How does a protein grip a surface that is part oil and part charge? This site, on an ABM domain-containing protein from Sphingomonadales, combines a helix bearing alanines and leucines with nearby aspartates and arginines. A binder has to cover the nonpolar patches while giving polar groups partners to replace the water they lose.

The target, possibly one domain of a larger protein: MLTVLLIGRIKPGRELEFEKKIADLFRLVSEEPGCHGVTWGLTEVPGQYALIERYADSAALLAHRTSSHMKEHGPSLSELFDGSPTIVRFIENGDLLA

The starting binder, a nanobody: QVQLQESGGGLVQAGGSLRLSCAASGRTSSLLAQGWFRQAPGKEREFVTAIDVRRGTANYADSVKGRFTISRDNAKNTAYLQMNSLKPEDTAVYYCAGLAPDPRNPDSLITYWGQGTQVTVSS

Backbone model:
Amino acid sequence: MLTVLLIGRIKPGRELEFEKKIADLFRLVSEEPGCHGVTWGLTEVPGQYALIERYADSAALLAHRTSSHMKEHGPSLSELFDGSPTIVRFIENGDLLA
Amino acid sequence: QVQLQESGGGLVQAGGSLRLSCAASGRTSSLLAQGWFRQAPGKEREFVTAIDVRRGTANYADSVKGRFTISRDNAKNTAYLQMNSLKPEDTAVYYCAGLAPDPRNPDSLITYWGQGTQVTVSS
């Protein structure tokens, strides 16, 4: 299981727009054959969101990154971030480089 | 910094088989995955299959499960797509893709694309 964790702040005043867009996009992502689950939410830091995406492996991540729904909706979502988000990728209960 | 070259496309009768190759060259040690996408005339490019380079695990689109098999020769940095029980709706340009860290920003990933190879399945 390859997990993507994204943490980022949303531009002030754009939070409701972000929540609508991510809810719609994650519904589509959850339908990907290689996706094992997605979730998002606010952290304890005002305006900061965490996104978690679980993929079977790097092949599933390639399929995700190149999907029509990511091509269509990804850019408008990414423009809502205030600065660059932090993105971490890891193997659940495992060694990423083993 | 990674180059991908497809080969093996052609004309085949429905029910037949075809094997595509995707040779990777350049900085191939950083490849995380290789895969195949296809684009039929008037349609958007769609995912077909991909293989994880380190694990050898594969993912398939529902439309090709049971008919297509992806494999990889790690020594040659080459992915293969075995296509069996071909149907006219499999007719498309098939593109190889590769996922790797961006050499200019290693915290980011980049997708590399091949030039495409035509597969035509006659009824």

Every structure and binding outcome here is computed, not measured. Numbering runs sequentially along each chain, without an antibody scheme, and all mutations are in the binder.

Tighter or looser binding after p.Ala33Trp and p.Asn59His?

Result: Far looser, by prediction. In the starting design, Ala33 of CDR1 rests against the target's Ser58 and Leu62, while Asn59 of CDR2 hydrogen-bonds to the backbone of target Ala60. The variant finds no reliable binding arrangement. An indole may be too large to replace a methyl here, but either mutation could be responsible.

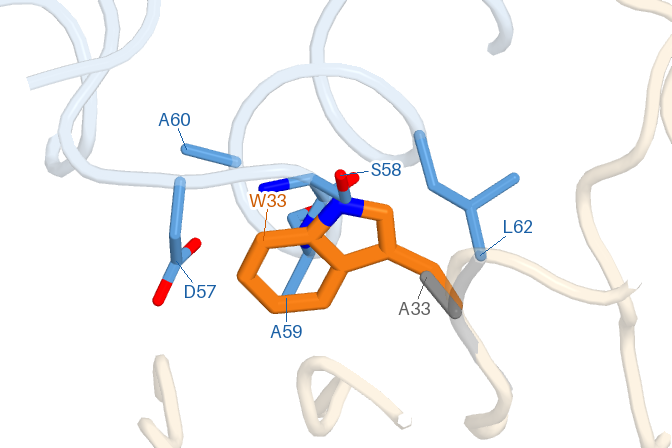
The p.Ala33Trp variant on the earlier pose near target Ser58 and Leu62, with the old side chain gray, the new one orange and target residues blue. The close-ups each come from a single predicted structure, whose polar contacts are dashed; only those that persist from model to model count as bonds in the text.

Does the nanobody bind better with p.Ala33Phe and p.Asn59His?

Result: No, it is predicted to bind far worse. A smaller ring at 33 still yields no trustworthy complex. Both rounds share His59, so we cannot separate crowding at 33 from loss of the asparagine's hydrogen bond.

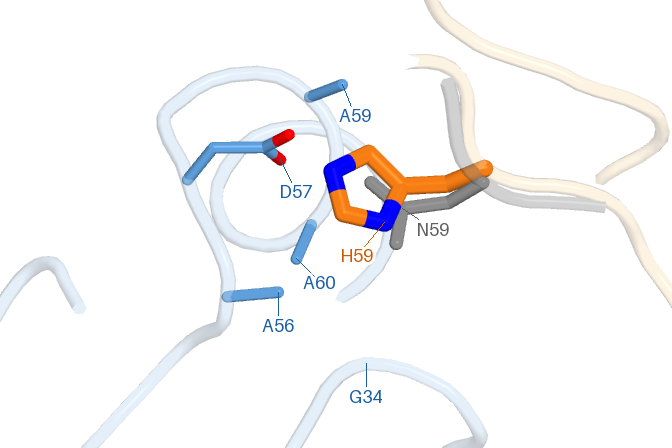
The p.Asn59His variant on the earlier pose, near target Asp57, Ala59 and Ala60.

If we built p.Ser108Leu, would it beat the best design so far, still our starting nanobody?

Result: Probably not; they are predicted to be about even. Ser108 in CDR3 only grazes target Arg89, and leucine merely brushes that residue and Ile87. Despite small gains in contact nearby, the leucine probably buries too little to matter. We keep serine.

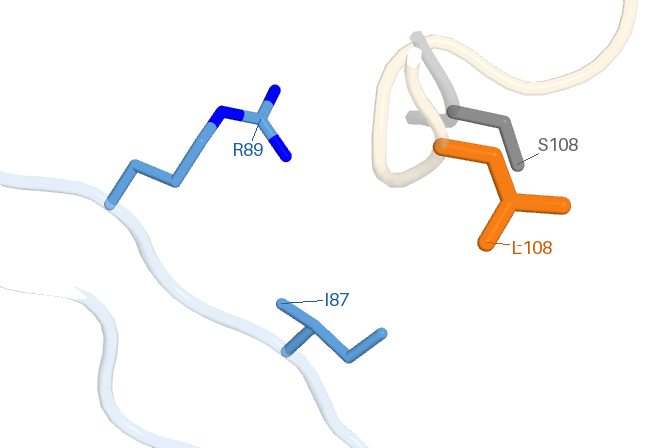
The p.Ser108Leu site beside target Ile87 and Arg89.

Would p.Asp52Trp with p.Arg54Gln make this binder worse or better?

Result: Much worse, in the model. Asp52 in CDR2 sits near a like charge, target Asp57, but hydrogen-bonds to both the side chain and backbone of target Ser58. Arg54 lightly touches target Leu96 and Leu97. The variant cannot be placed with confidence. Those hydrogen bonds may outweigh the repulsion, though the paired mutation leaves this uncertain.

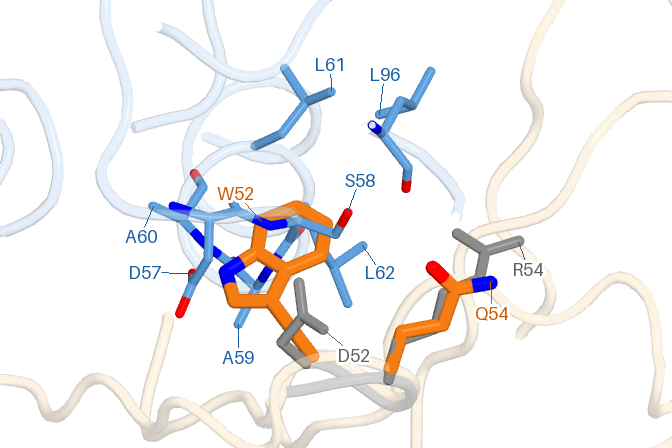
The p.Asp52Trp and p.Arg54Gln variant on the earlier pose, with target Asp57, Ser58 and Leu96.

Does p.Leu99Lys cost us anything in binding?

Result: Yes, a large loss is predicted. Leu99 in CDR3 nestles against target Leu61, Leu62 and Arg65, and lysine alone leaves no dependable pose. Putting a positive charge among leucines and beside an arginine probably adds repulsion to the price of shedding water.

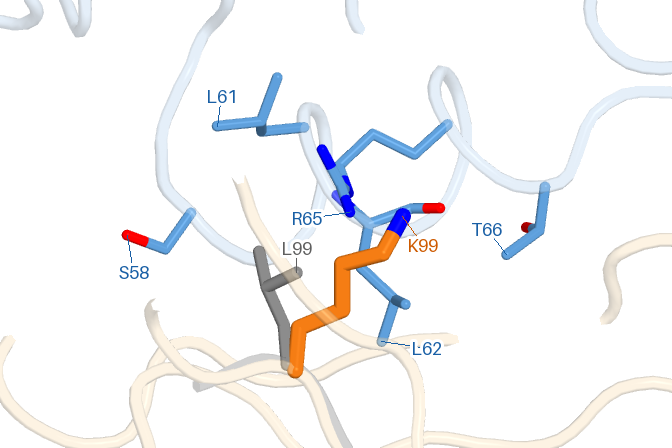
The p.Leu99Lys variant on the earlier pose, facing target Leu61, Leu62 and Arg65.

Is binding tighter or looser after p.Thr57Lys and p.Ile110Glu?

Result: Looser, the prediction says. The binder's Thr57, in CDR2, hydrogen-bonds to the target's Asp57; lysine only leans against it. Position 110 in CDR3 skims target Arg65 before and after. Opposite charges thus produce no salt bridge, and new hydrogen bonds from binder Arg54 and Asn59 apparently do not compensate.

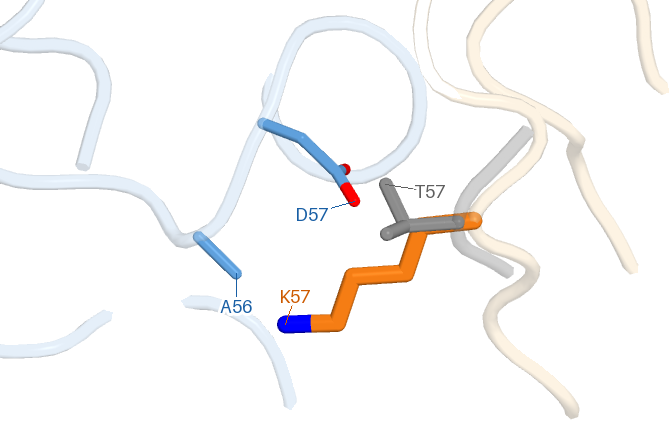
The p.Thr57Lys site beside target Ala56 and Asp57.

Does the nanobody bind better with p.Ala97Val?

Result: No, predicted binding is about the same. Both side chains, at the base of CDR3, contact target Leu62. Binder Pro106 gains a backbone hydrogen bond to target Arg89, but framework Phe37 and Trp113 lose contact with target Leu62 and Thr66, respectively. This looks like an even trade, and alanine stays.

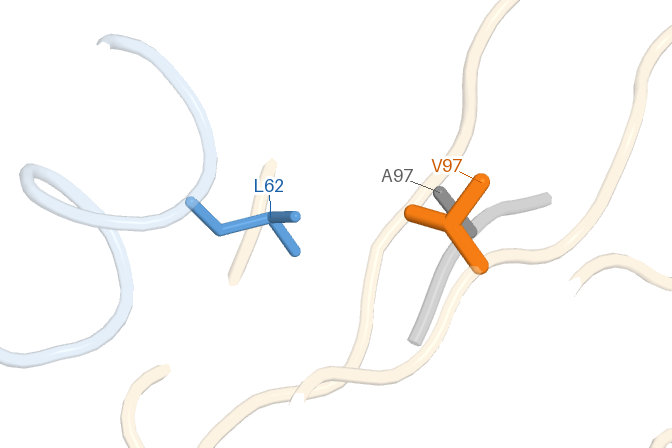
The p.Ala97Val site against target Leu62.

Would a variant with p.Arg55Ala and p.Thr111Ile beat the best design so far?

Result: Probably not; the model rates them about level. Position 55 in CDR2 makes no lasting contact either way. In CDR3, isoleucine settles onto target Leu62, which Thr111 only grazes. However, binder Ala33 loses that leucine and Leu99 loses target Arg65, perhaps cancelling the gain. Neither mutation is kept.

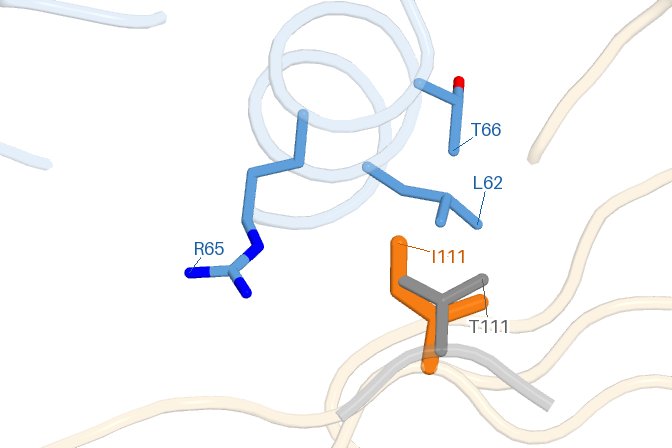
The p.Thr111Ile site with target Leu62, Arg65 and Thr66.

Would p.Ala33Ile with p.Ala97Val make the binder worse or better?

Result: Far worse, by prediction. Both alanines touch target Leu62, and enlarging them leaves no credible complex. Since Val97 alone is tolerated, suspicion falls on Ile33, or on the two branched side chains crowding one leucine together.

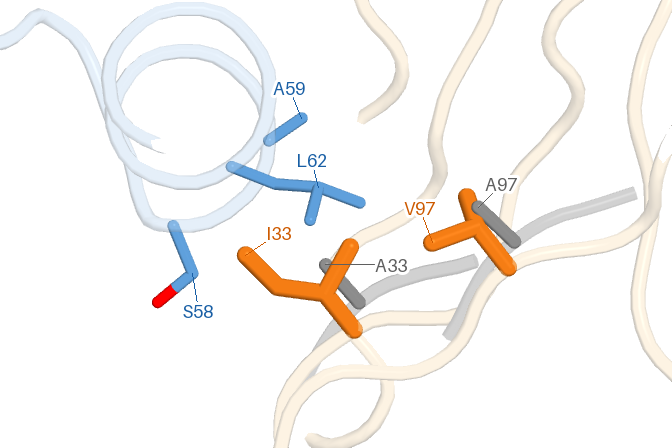
The p.Ala33Ile and p.Ala97Val sites with target Ser58, Ala59 and Leu62.

Do p.Ala50Met and p.Ser108Tyr cost us any binding?

Result: Yes, the expected loss is large. Ala50 in CDR2 lies against target Ala59, whereas Ser108 is peripheral. No convincing pose emerges. Because 108 accepts leucine, methionine crowding the helix is the likelier cause, although tyrosine is not cleared.

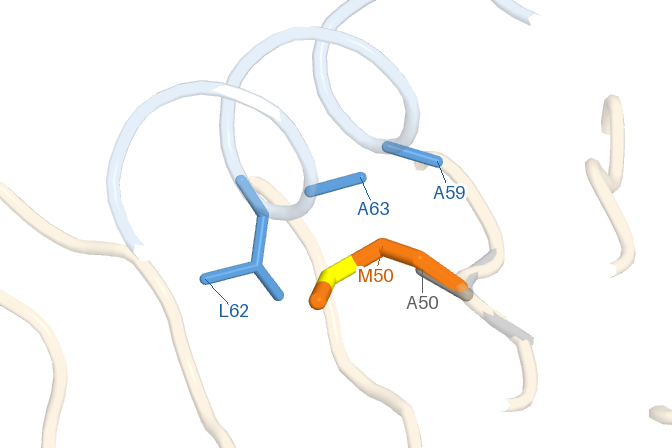
The p.Ala50Met variant on the earlier pose, near target Ala59, Leu62 and Ala63.

Tighter or looser after p.Ala33His and p.Thr111Ile?

Result: Neither, really, as predicted, but the nanobody docks differently. His33 now meets target Gly13, Glu15 and Leu16, and Ile111 meets target Leu16, Glu19 and Lys20. The tie therefore gives no evidence that histidine fits the original site, and the starting design stays.

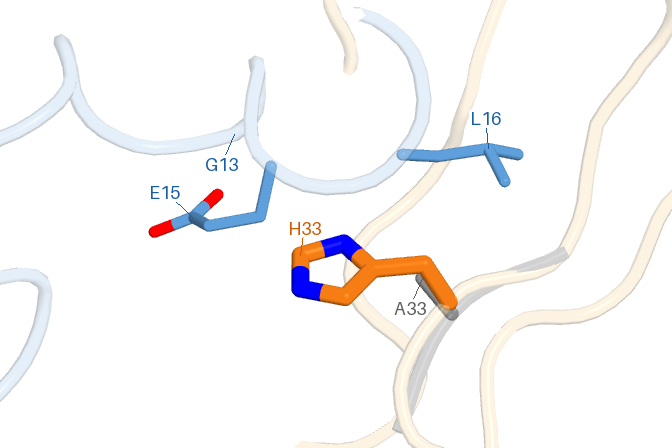
The p.Ala33His site near target Gly13, Glu15 and Leu16, with the old binder laid onto the new pose.

Does the nanobody bind better with p.Thr57Ser and p.Thr111Ile?

Result: Yes, it is predicted to bind better. Serine keeps the hydroxyl's hydrogen bond to target Asp57, and binder Asn59 now bonds to that aspartate too. Ile111 again covers target Leu62, a natural partner for a nonpolar side chain. Binder Leu109 gains target Leu61, while Leu99 loses target Arg65. Ile111 brought no net gain in its earlier pairings, so credit goes to the combination, now the best design so far.

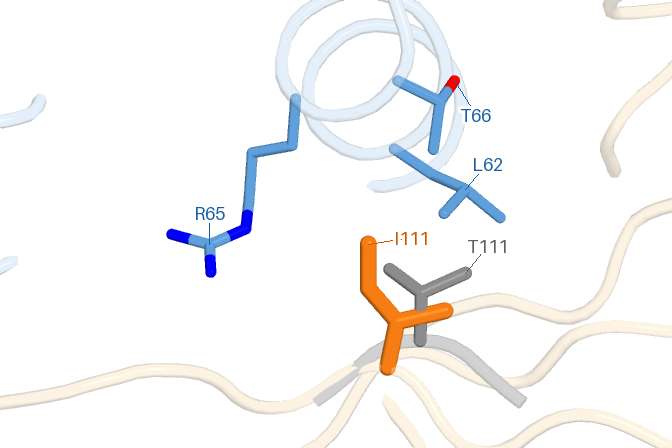
The p.Thr111Ile site beside target Leu62, Arg65 and Thr66.

If we added p.Asp107Asn, would it beat the best design so far?

Result: Most likely, yes; predicted binding improves. This CDR3 residue hydrogen-bonds to target Arg89 through the backbone both before and after, so the contacts do not explain the gain. Possibly a neutral amide is cheaper to strip of water than a carboxylate without a salt bridge. Asn107 is carried forward.

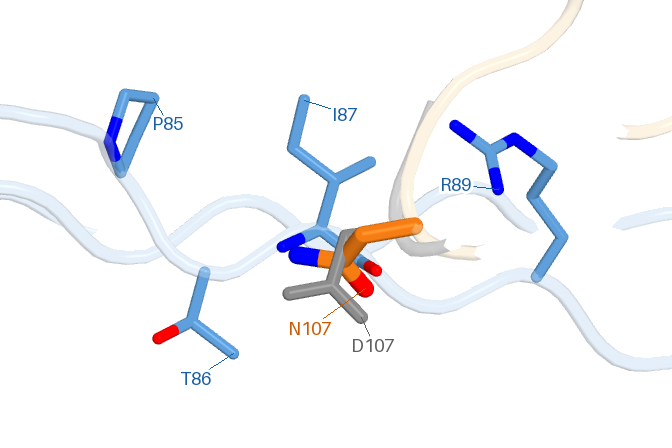
The p.Asp107Asn site near target Ile87 and Arg89.

Would p.Arg54Phe with p.Asn59Asp make the binder worse or better?

Result: Worse, in the model. Arg54 now lies along target Leu97 and hydrogen-bonds to its backbone; phenylalanine holds no lasting contact. Asn59 touches target Ala59 and Ala60, while aspartate bonds to the Ala60 backbone but brings negative charge close to target Asp57. Both the lost donor and the repulsion plausibly contribute.

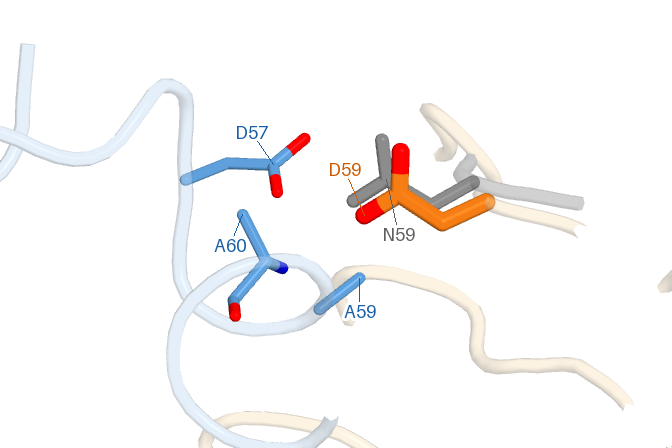
The p.Asn59Asp site with target Asp57, Ala59 and Ala60.

Do p.Arg54Ile and p.Arg55His cost us anything?

Result: Yes, a great deal of predicted binding. Isoleucine still touches target Leu97 but cannot donate the arginine's hydrogen bond. Arg55, which in this design reaches target Ile91 and the backbone of Asp95, loses both as histidine. Binder Asp52 also loses a bond to target Ser58. The target's tail seems to suit long hydrogen-bond donors.

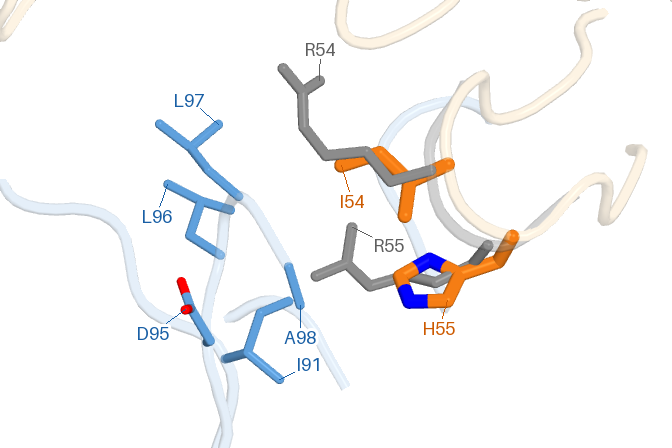
The p.Arg54Ile and p.Arg55His sites with target Ile91, Asp95 and Leu97.

Tighter or looser binding after p.Pro101Leu and p.Ser108Asn?

Result: Tighter, by prediction. In CDR3, Pro101 has no regular partner, whereas leucine just reaches target Leu97 and Ala98. Position 108 still only brushes target Arg89, and binder Leu109 loses its packing against target Leu61 and Arg65. These contacts hardly explain the gain, though removing proline may let the loop adjust. Both mutations join the best design so far.

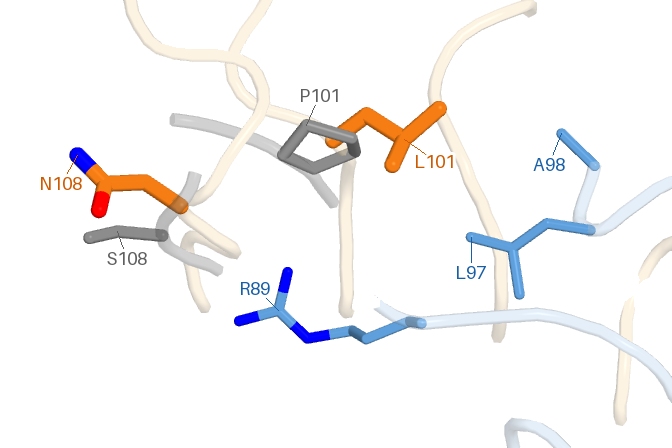
The p.Pro101Leu and p.Ser108Asn sites with target Arg89, Leu97 and Ala98.

Does the nanobody bind better with p.Asn59Trp and p.Ile111Trp?

Result: No, it is expected to bind far worse. Asn59 hydrogen-bonds to target Asp57 and lies against target Ala59 and Ala60, while Ile111 covers target Leu62. With two indoles, no reliable pose remains. Either may be too bulky, and neither is kept.

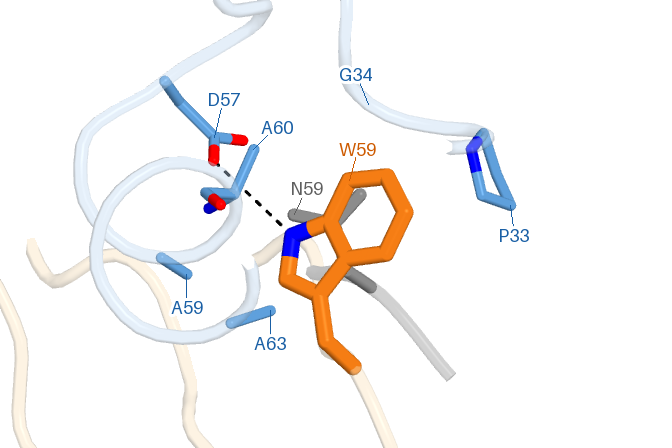
The p.Asn59Trp variant on the earlier pose, near target Asp57, Ala59 and Ala60.

The overall best design carries p.Thr57Ser, p.Pro101Leu, p.Asp107Asn, p.Ser108Asn and p.Thr111Ile. It is predicted to bind far better than the start, with a confidently modelled interface.

Its sequence: QVQLQESGGGLVQAGGSLRLSCAASGRTSSLLAQGWFRQAPGKEREFVTAIDVRRGSANYADSVKGRFTISRDNAKNTAYLQMNSLKPEDTAVYYCAGLALDPRNPNNLIIYWGQGTQVTVSS

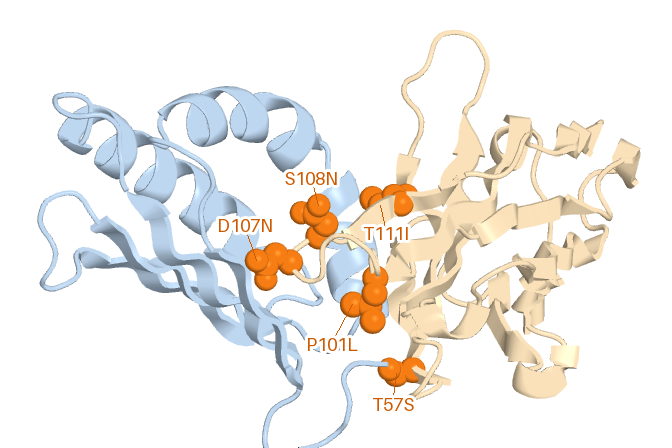
The final complex, with the target pale blue, the binder pale orange and side chains that differ from the start as orange spheres.

So what does this target want? The predictions favor a close nonpolar fit around its Leu62 and the neighboring helix, supplied by binder Leu99, Ile111 and framework Phe37, Phe47 and Trp113, with small alanines at 33 and 50. Beside that patch, they favor compact hydrogen-bonding groups: binder Asp52 for target Ser58, and binder Ser57 and Asn59 for target Asp57.

At the target's tail they favor arginines at binder 54 and 55, which in the final model both form salt bridges with target Asp95 and hydrogen-bond to the backbone beyond it. Near target Arg89, they favor neutral Asn107 over aspartate, with binder Leu109 lying alongside.

They argue most directly against lysine at 99. From paired mutations, and so less certainly, they also discourage bulk at 33, 50, 52 and 59, tryptophan at 111, added negative charge beside target Asp57, and giving up the two arginines.